Target: three component ABC system middle component, from Bacteroidales

Target sequence: MIDKYINKLNVNPFWGGLIIQAFHAGYNNKECSLLLHYIILPMVLYGDVRNSLLLINKNTTLTNFVSQNRANLIELQQHIWILRNPTNQALIVLHNKKYIQLKEYVEVIKTIDYNNYNDDMRKYLRAATYLGLMLKKETLLDVFRILKIIP

Starting binder sequence: DDDKEETDRKADKILRKAEKKLMKLLRKVVKAADKDKDDDDKDIKKVWKLLEKMNELISKALEKLMKVLEDD

The predicted pose of the binder on its target:
């Protein structure tokens, strides 16, 4: 209940940008679909999903993750809607810092390493990196197909 | 097989069209935000309008995608 209020009100665009940079590190591809960016903050900022991400390993597929965490993903679509503008603001910050360029895809210039951050931040940044590692194995279509079959 | 492949082609086309339109809008957003170093109200309102257009485009693209994928 309380995190509903907090998450609705304020995602600092610099913090959101850092989370996206951690995702880019795990995704590890110079070209990243713009559409993938809209699921990053929803999956990292909400604690139940974040905690599930922290438990994956290198062999976890998105299909396995969704099937094992179905209850925690029920509100994902709503969280995507709430966090669209924070995501856009984070992308603006990253562009202004020259950490990305906007070509046919989001071109990744600079990432971060979650090991360089304090304990409070590290959990979020590690979850974002793990999400990137998991999604790099999927096509863009499969990401949305798999996530959208969670009613 | 052919039906599944055609469904995937339709879905992919929807995603690529949406991504192109969204990228064009985001480029306009970053240009407007970069020029508004002086807190000009006109540029801030332009950024806000562009962000609203992006939200509508994403919502419409997802609706189309869901309809294509739920076709049984």
């Amino acid at each position: 209940m309380i995190d509903k209020y907090i998450n609705k009100l304020n995602v600092n665009p610099f913090w959101g940008g850092l989370i996206i940079q951690a995702f880019h590190a795990g995704y590890n591809n110079k070209e990243c679909s713009l559409l993938l960016h809209y699921i990053i903050l929803p999956m990292v900022l909400y604690g139940d999903v974040r905690n599930s991400l922290l438990l994956i390993n290198k062999n976890t597929t998105l299909t396995n993750f969704v099937s094992q965490n179905r209850a925690n993903l029920i509100e994902l679509q709503q969280h995507i809607w709430i966090l669209r503008n924070p995501t856009n603001q984070a992308l603006i910050v990253l562009h202004n810092k020259k950490y990305i360029q906007l070509k046919e895809y989001v071109e990744v210039i600079k990432t971060i390493d979650y090991n360089n951050y304090n304990d409070d931040m590290r959990k979020y940044l590690r979850a974002a990196t793990y999400l990137g590692l998991m999604l790099k194995k999927e096509t863009l279509l499969d990401v949305f197909r798999i996530l959208k079959i969670i009613p | 097989d052919d039906d599944k492949e055609e469904t995937d082609r339709k879905a992919d086309k929807i995603l690529r069209k949406a991504e192109k339109k969204l990228m064009k809008l985001l480029r306009k957003v970053v240009k407007a935000a970069d020029k508004d170093k002086d807190d000009d109200d006109k540029d801030i309102k332009k950024v806000w309008k562009l962000l609203e257009k992006m939200n509508e485009l994403i919502s419409k693209a997802l609706e189309k995608l869901m309809k294509v994928l739920e076709d049984d």

All structures and effects here are computed predictions, and no binding was measured.

## Variant 1

Q: In the starting binder, our initial template, Asp8 lies against the target's Leu141 and forms a salt bridge with Arg145. Is the predicted effect of Asp8Leu on affinity positive, negative, or null?

A: Negative. The model cannot place this variant confidently. Leucine is greasy enough for Leu141, but probably cannot make up for the lost charge pairing.

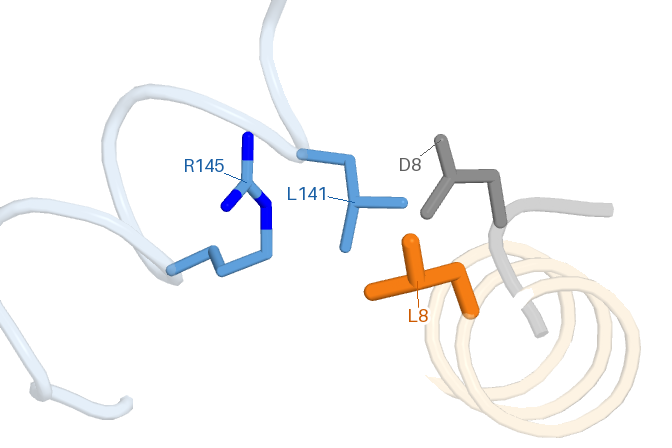
Asp8Leu beside Leu141 and Arg145, with the old side chain gray, the new one orange and target residues blue. In every panel, a dashed line is a polar contact in that particular model; the description keeps to bonds found in a majority of the models.

## Variant 2

Q: Binder Arg16 has no lasting contact, while Glu19 hydrogen-bonds to the target's Ser33 and Leu34 backbone and touches Leu35 and Tyr105. Is Arg16Tyr with Glu19Arg predicted to improve on the template?

A: No, it is a large step backward, with no reliable pose. Arginine cannot accept hydrogen bonds as glutamate does, a plausible cause, though the tyrosine may contribute.

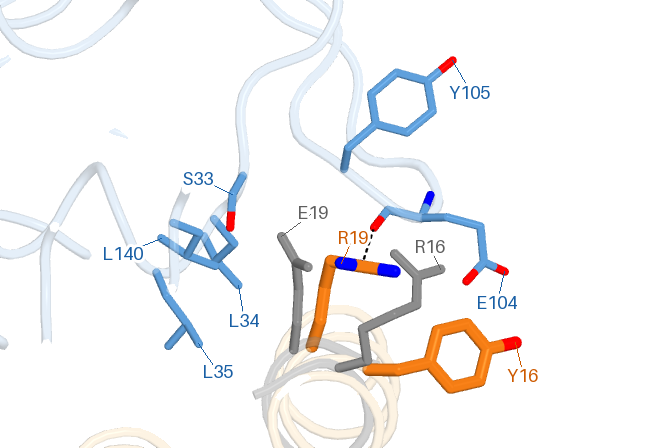
Arg16Tyr and Glu19Arg with target Ser33, Leu34, Leu35 and Tyr105.

## Variant 3

Q: Binder Leu15 nestles among the target's Leu35, Leu140, Leu141 and Phe144, while Asp34 grazes Asn96. Would Leu15Phe with Asp34Pro hurt binding?

A: Yes, it is predicted to hurt badly, and the pose becomes uncertain. The ring may crowd the hydrophobic patch, proline may disrupt the first helix, or both.

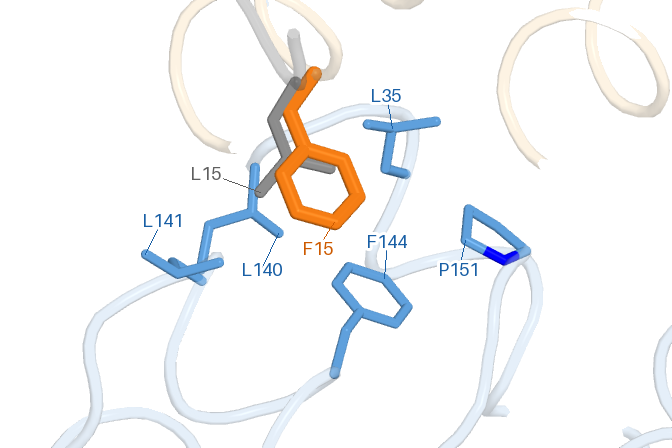
Leu15Phe among target Leu35, Leu140, Leu141 and Phe144.

## Variant 4

Q: Binder Leu26 rests on the target's Leu34 and Leu102, and Ala33 brushes Ile92. Would you expect Leu26Ile with Ala33Thr to help engagement?

A: No, it should hinder it, and no convincing pose emerges. Both new side chains branch close to the backbone, which may suit the helix and its packing less well.

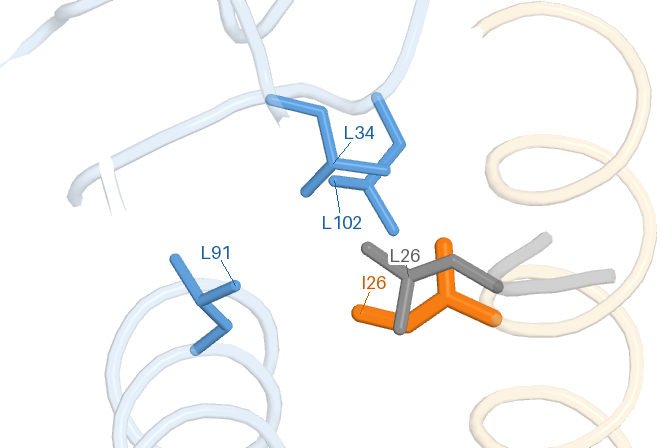
Leu26Ile with target Leu34, Leu91 and Leu102.

## Variant 5

Q: Binder Arg27 touches the target's Leu102 and hydrogen-bonds to the backbone there and at Lys103. Binder Ile58 meets target Tyr38 and Arg84. How does Arg27Leu with Ile58Val affect predicted affinity?

A: Negatively, leaving the placement uncertain. Leucine cannot make those hydrogen bonds and valine offers less packing surface, but the pair does not show which matters.

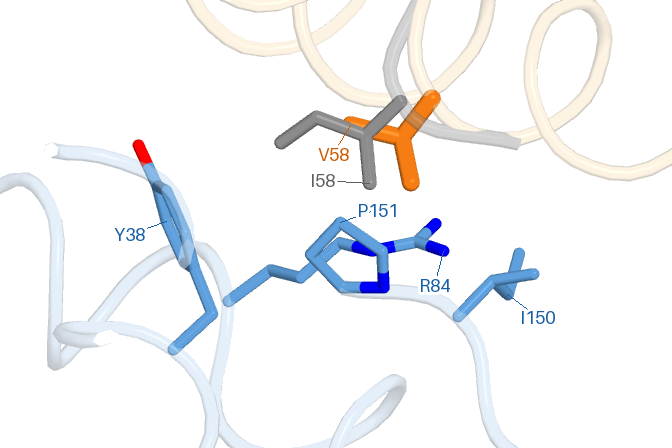
Ile58Val with target Tyr38, Arg84, Ile150 and Pro151.

## Variant 6

Q: Binder Asn55, on the second helix, lies against the target's Arg84 and hydrogen-bonds with it and Asn85. Is Asn55Asp a predicted improvement?

A: No, it is roughly equal, so the template stays. Aspartate forms a salt bridge with Arg84, perhaps only compensating for the lost hydrogen bonds. Binder Leu62 and Met66 also reach target Ile150, with Met66 leaving Lys148.

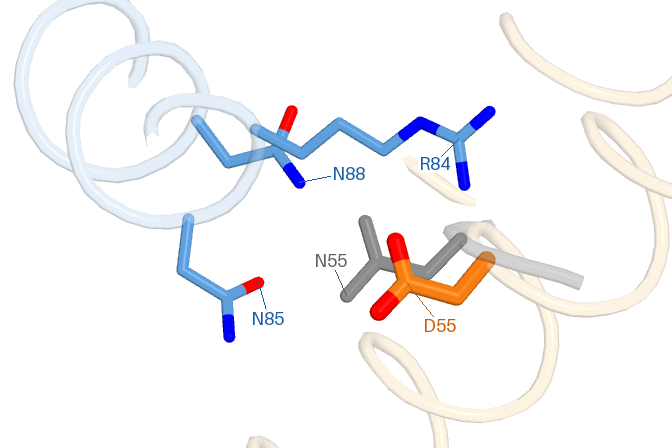
Asn55Asp with target Arg84, Asn85 and Asn88.

## Variant 7

Q: The binder's terminal Asp72 makes no consistent contact. Would Asp72Glu hurt how it sticks to the target?

A: No, it should help, and this becomes the template. Glu72 forms a salt bridge with target Arg145, probably because the longer side chain brings its charge within reach.

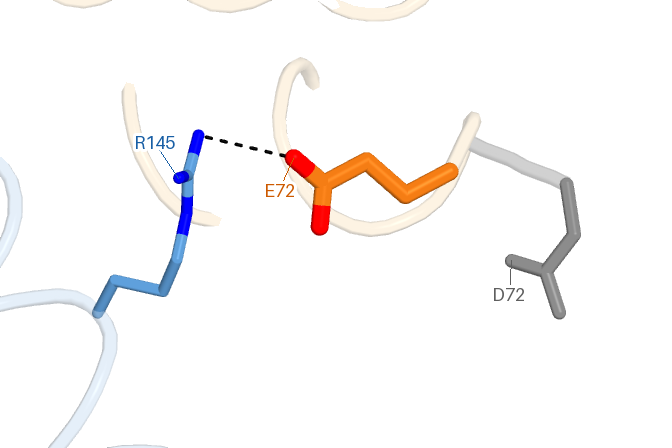
Asp72Glu and target Arg145, with the old binder overlaid on the new pose.

## Variant 8

Q: Binder Leu26 now sits against the target's Leu91 and Leu102, and Leu65 against Phe144. Would you expect Leu26Asp with Leu65Trp to help?

A: No, it should greatly hinder engagement, and the model finds no dependable pose. Burying a charge among leucines is usually costly, and tryptophan may be too bulky beside Phe144.

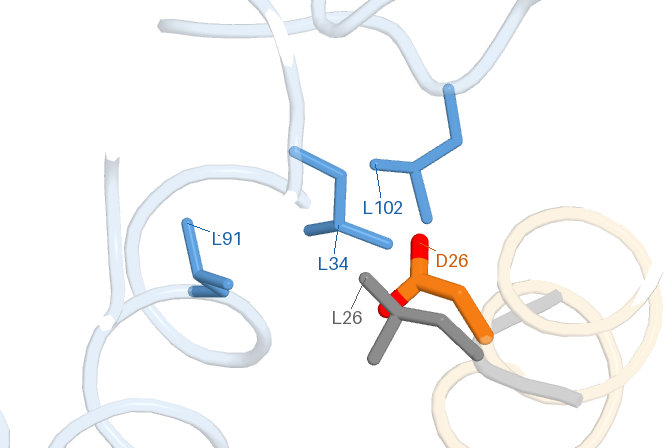
Leu26Asp with target Leu34, Leu91 and Leu102, the variant overlaid on the earlier pose.

## Variant 9

Q: One helical turn from Leu26 and its leucine partners, binder Val30 contacts the target's Ile92, His95 and Leu102. What is the predicted effect of Leu26Tyr with Val30Ile?

A: Strongly negative, with the pose unresolved. Enlarging both neighbours may overfill a closely packed surface.

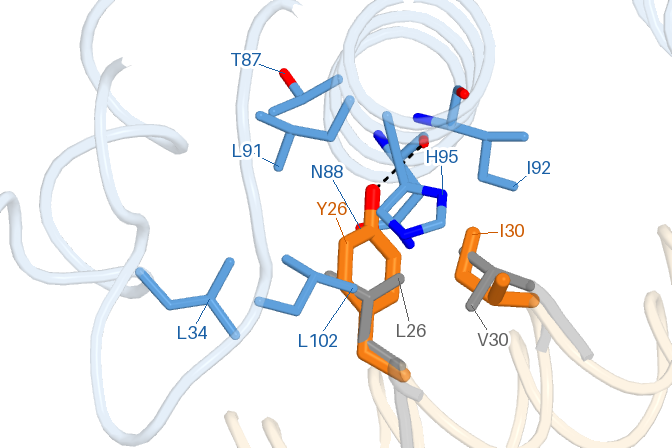
Leu26Tyr and Val30Ile with target Leu34, Leu91, Ile92, His95 and Leu102.

## Variant 10

Q: Binder Arg27 hydrogen-bonds to the target backbone at Leu102 and Lys103, and Leu69 leans on Arg145. Is Arg27Lys with Leu69Asn predicted to beat the template?

A: No, it falls far behind and lacks a trustworthy pose. Lysine keeps the charge but changes the bonding geometry, while asparagine gives up hydrophobic surface. Either could be responsible.

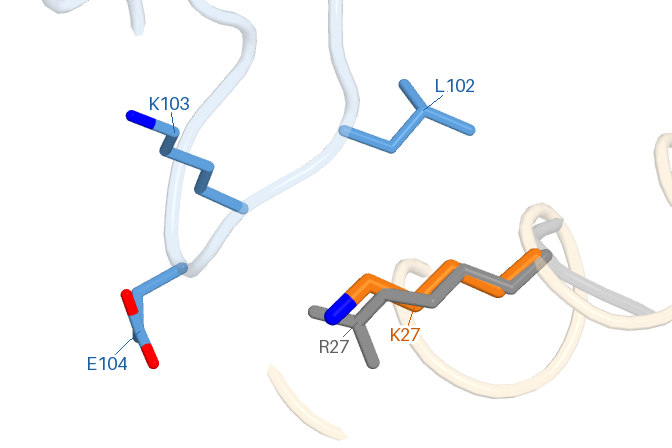
Arg27Lys with target Leu102, Lys103 and Glu104.

## Variant 11

Q: Would Arg27Val alone, replacing the binder side chain that bonds to that same target backbone, hurt binding?

A: Yes, it is predicted to hurt, and the docking is uncertain. The hydrogen bonds cannot form, but valine's short reach and poor fit in helices may be the larger problem.

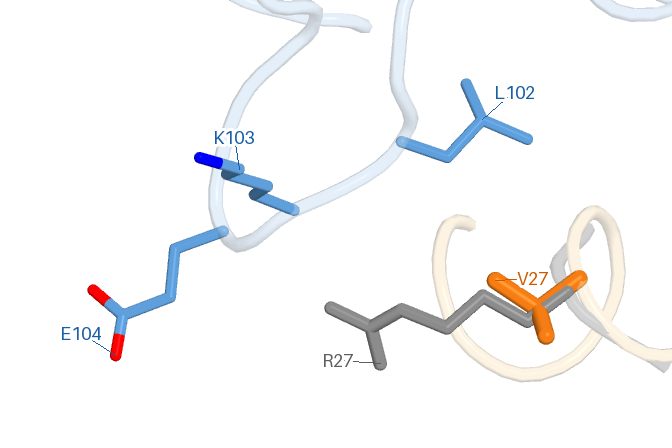
Arg27Val with target Leu102, Lys103 and Glu104.

## Variant 12

Q: Binder Ala11 touches the target's Leu141, while Leu62 now only skims Gln77. Would you expect Ala11Ile with Leu62Met to help?

A: No, it should hinder engagement, with no clear pose. Isoleucine may need more room than Leu141 allows, though methionine's share is unknown.

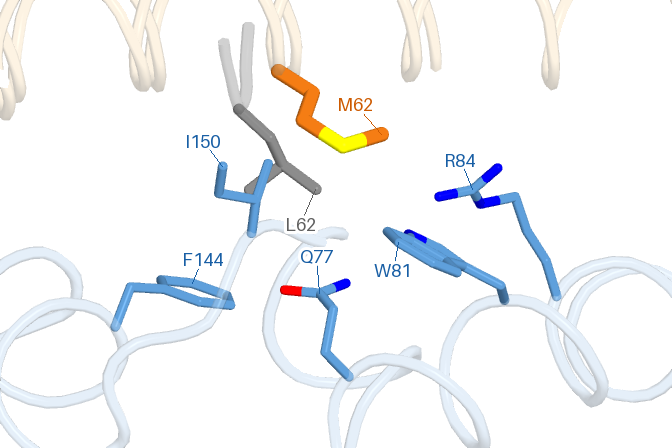
Leu62Met with target Gln77, Phe144 and Ile150.

## Variant 13

Q: Binder Glu19 hydrogen-bonds to the target's Ser33 and Leu34 backbone and touches Leu35, while Leu62 has just its slight contact with Gln77. How does Glu19Asp with Leu62Phe affect predicted affinity?

A: Very positively, making this the new template. Asp19 keeps those contacts and adds a hydrogen bond to the Leu35 backbone. Phe62 settles against target Leu35, Phe144, Ile150 and Pro151. Binder Leu22 gains target Leu34 and Leu35, while Leu15 loses Leu35 and Met54 loses its packing on Asn88. The shorter acid may fit the backbone better and the ring may fill a hydrophobic hollow, but their contributions cannot be separated.

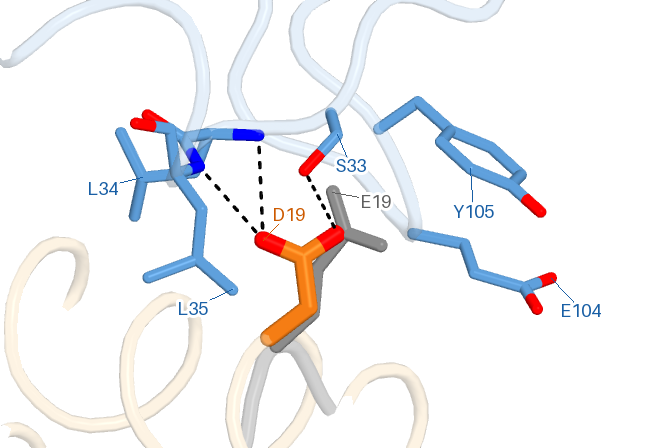
Glu19Asp with target Ser33, Leu34 and Leu35.

## Variant 14

Q: Binder Asp19 bonds to the target's Ser33 and the backbone of Leu34 and Leu35. Is Asp19Gln a predicted improvement?

A: No, it is a large step backward. Gln19 keeps Ser33 but trades the Leu34 and Leu35 bonds for one to the Glu104 backbone and contact with Tyr105. Binder Leu22 also loses target Leu34 and Tyr38. A longer, neutral amide probably suits this backbone site less well than an acid.

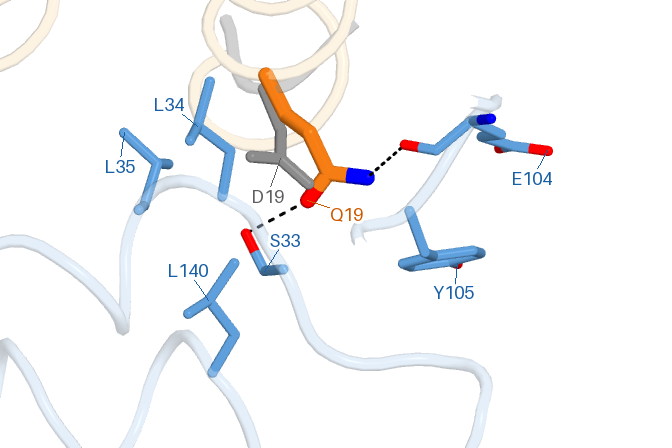
Asp19Gln with target Ser33, Leu34, Leu35, Glu104 and Tyr105.

## Variant 15

Q: Binder Asn55 touches and hydrogen-bonds to the target's Arg84, while Ser59 now has no stable partner. Would Asn55Ser with Ser59Thr hurt binding?

A: No, it should help, and both mutations join the template. Ser55 only grazes Arg84, Thr59 brushes Arg84 and Ile150, and binder Leu22 loses target Leu35. These contacts do not explain the gain.

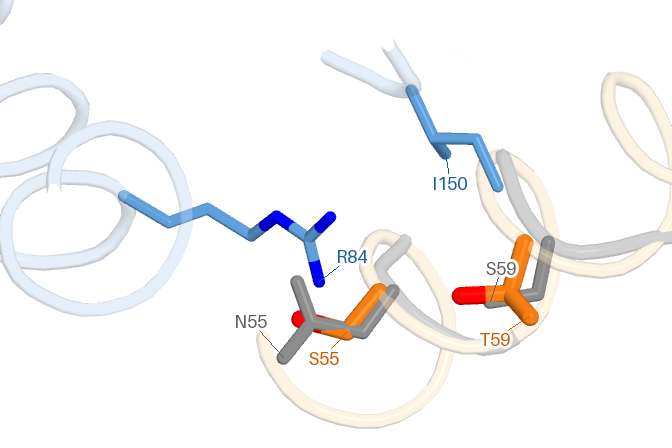
Asn55Ser and Ser59Thr with target Arg84 and Ile150.

## Variant 16

Q: Binder Leu26 is surrounded by the target's Leu34, Leu91 and Leu102. Would you expect Leu26Arg to help?

A: No, it should hinder engagement severely, and no credible pose remains. A long, charged side chain likely fits poorly among leucines. Every variant altering this position has ranked lower, though only this one changes it alone.

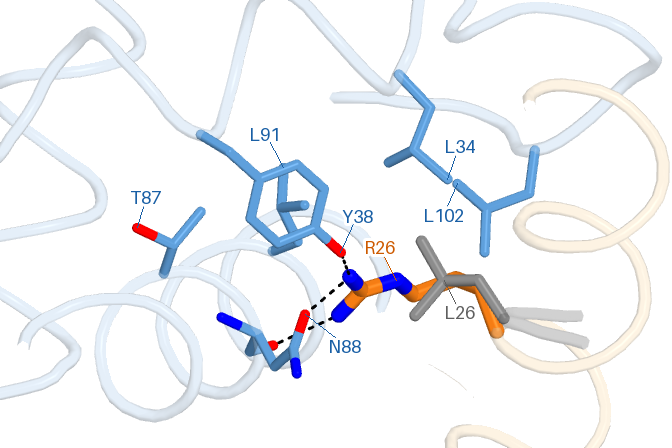
Leu26Arg among target Leu34, Leu91 and Leu102.

## Variant 17

Q: Binder Arg27 still touches the target's Leu102 and bonds to the Leu102 and Lys103 backbone. Is the predicted effect of Arg27Leu alone positive, negative, or null?

A: About null, so the template keeps arginine. Leu27 retains the Leu102 contact and binder Met23 gains target Lys103, while Val29 and Val30 lose some packing. The hydrogen bonds appear dispensable here, with leucine perhaps supplying reach and helix stability that valine lacks. This casts suspicion on Ile58Val in variant 5, although that template differed.

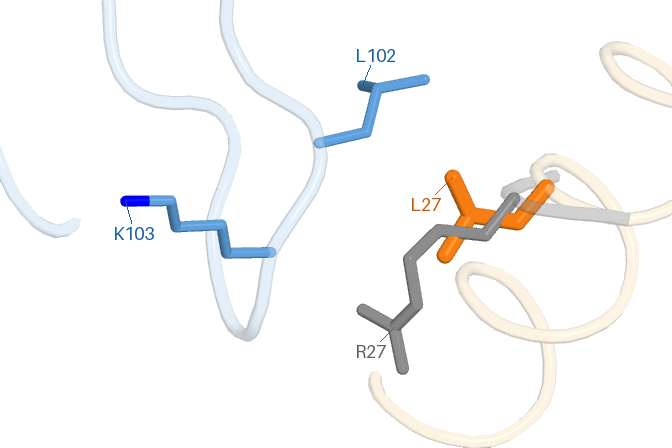
Arg27Leu with target Leu102 and Lys103.

## Variant 18

Q: Binder Met54 makes only light contact with the target's Tyr38 and Asn88. Is Met54Ala predicted to improve on the template?

A: No, it is far worse, and the model cannot settle on a pose. Such faint contacts hardly explain this. Methionine may instead support the packing between the binder's helices.

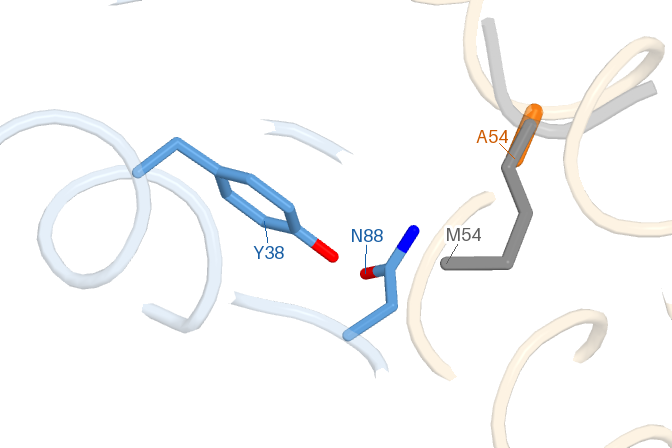
Met54Ala with target Tyr38 and Asn88.

## What the predictions favor

The best design is variant 15, carrying Glu19Asp, Asn55Ser, Ser59Thr, Leu62Phe and Asp72Glu. It has a confidently modelled interface and is predicted to bind far better than the start.

Final binder sequence: DDDKEETDRKADKILRKADKKLMKLLRKVVKAADKDKDDDDKDIKKVWKLLEKMSELITKAFEKLMKVLEDE

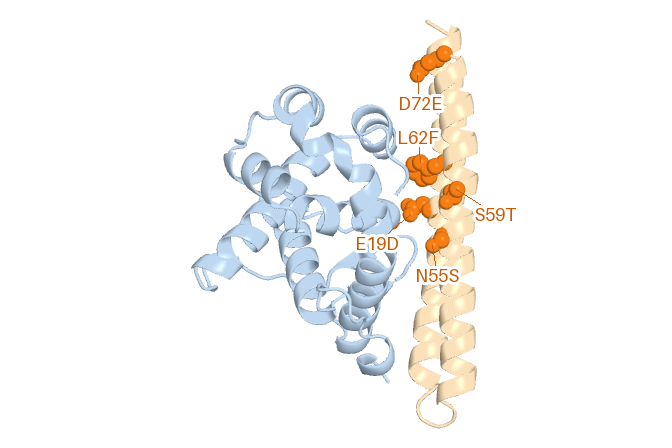
The final complex, with the target pale blue, the binder pale orange and mutated side chains as orange spheres.

The predictions favor a hydrophobic face on the binder's first helix: Ala11 and Leu15 against the target patch around Leu141, and Leu22, Met23, Leu26 and Val30 along the surface formed by target Leu34, Leu91, Ile92 and Leu102. On the second helix, they favor Phe62 against target Leu35, Phe144, Ile150 and Pro151, though it was only tested alongside Asp19.

They also favor well-placed acids: binder Asp19 at the target's Ser33 to Leu35, and Asp8 opposite Arg145. Glu72 helps when introduced, but its salt bridge is absent from the final model. Binder position 27 accepts arginine or leucine, and Ser55 with Thr59 is preferred for unclear reasons.

The changes to avoid, by these predictions, are charge at binder position 26, leucine at 8, glutamine at 19, valine at 27 and alanine at 54. Extra bulk at 11, 15, 26, 30 or 65 and proline in the helix also look risky, although that evidence comes mostly from paired mutations.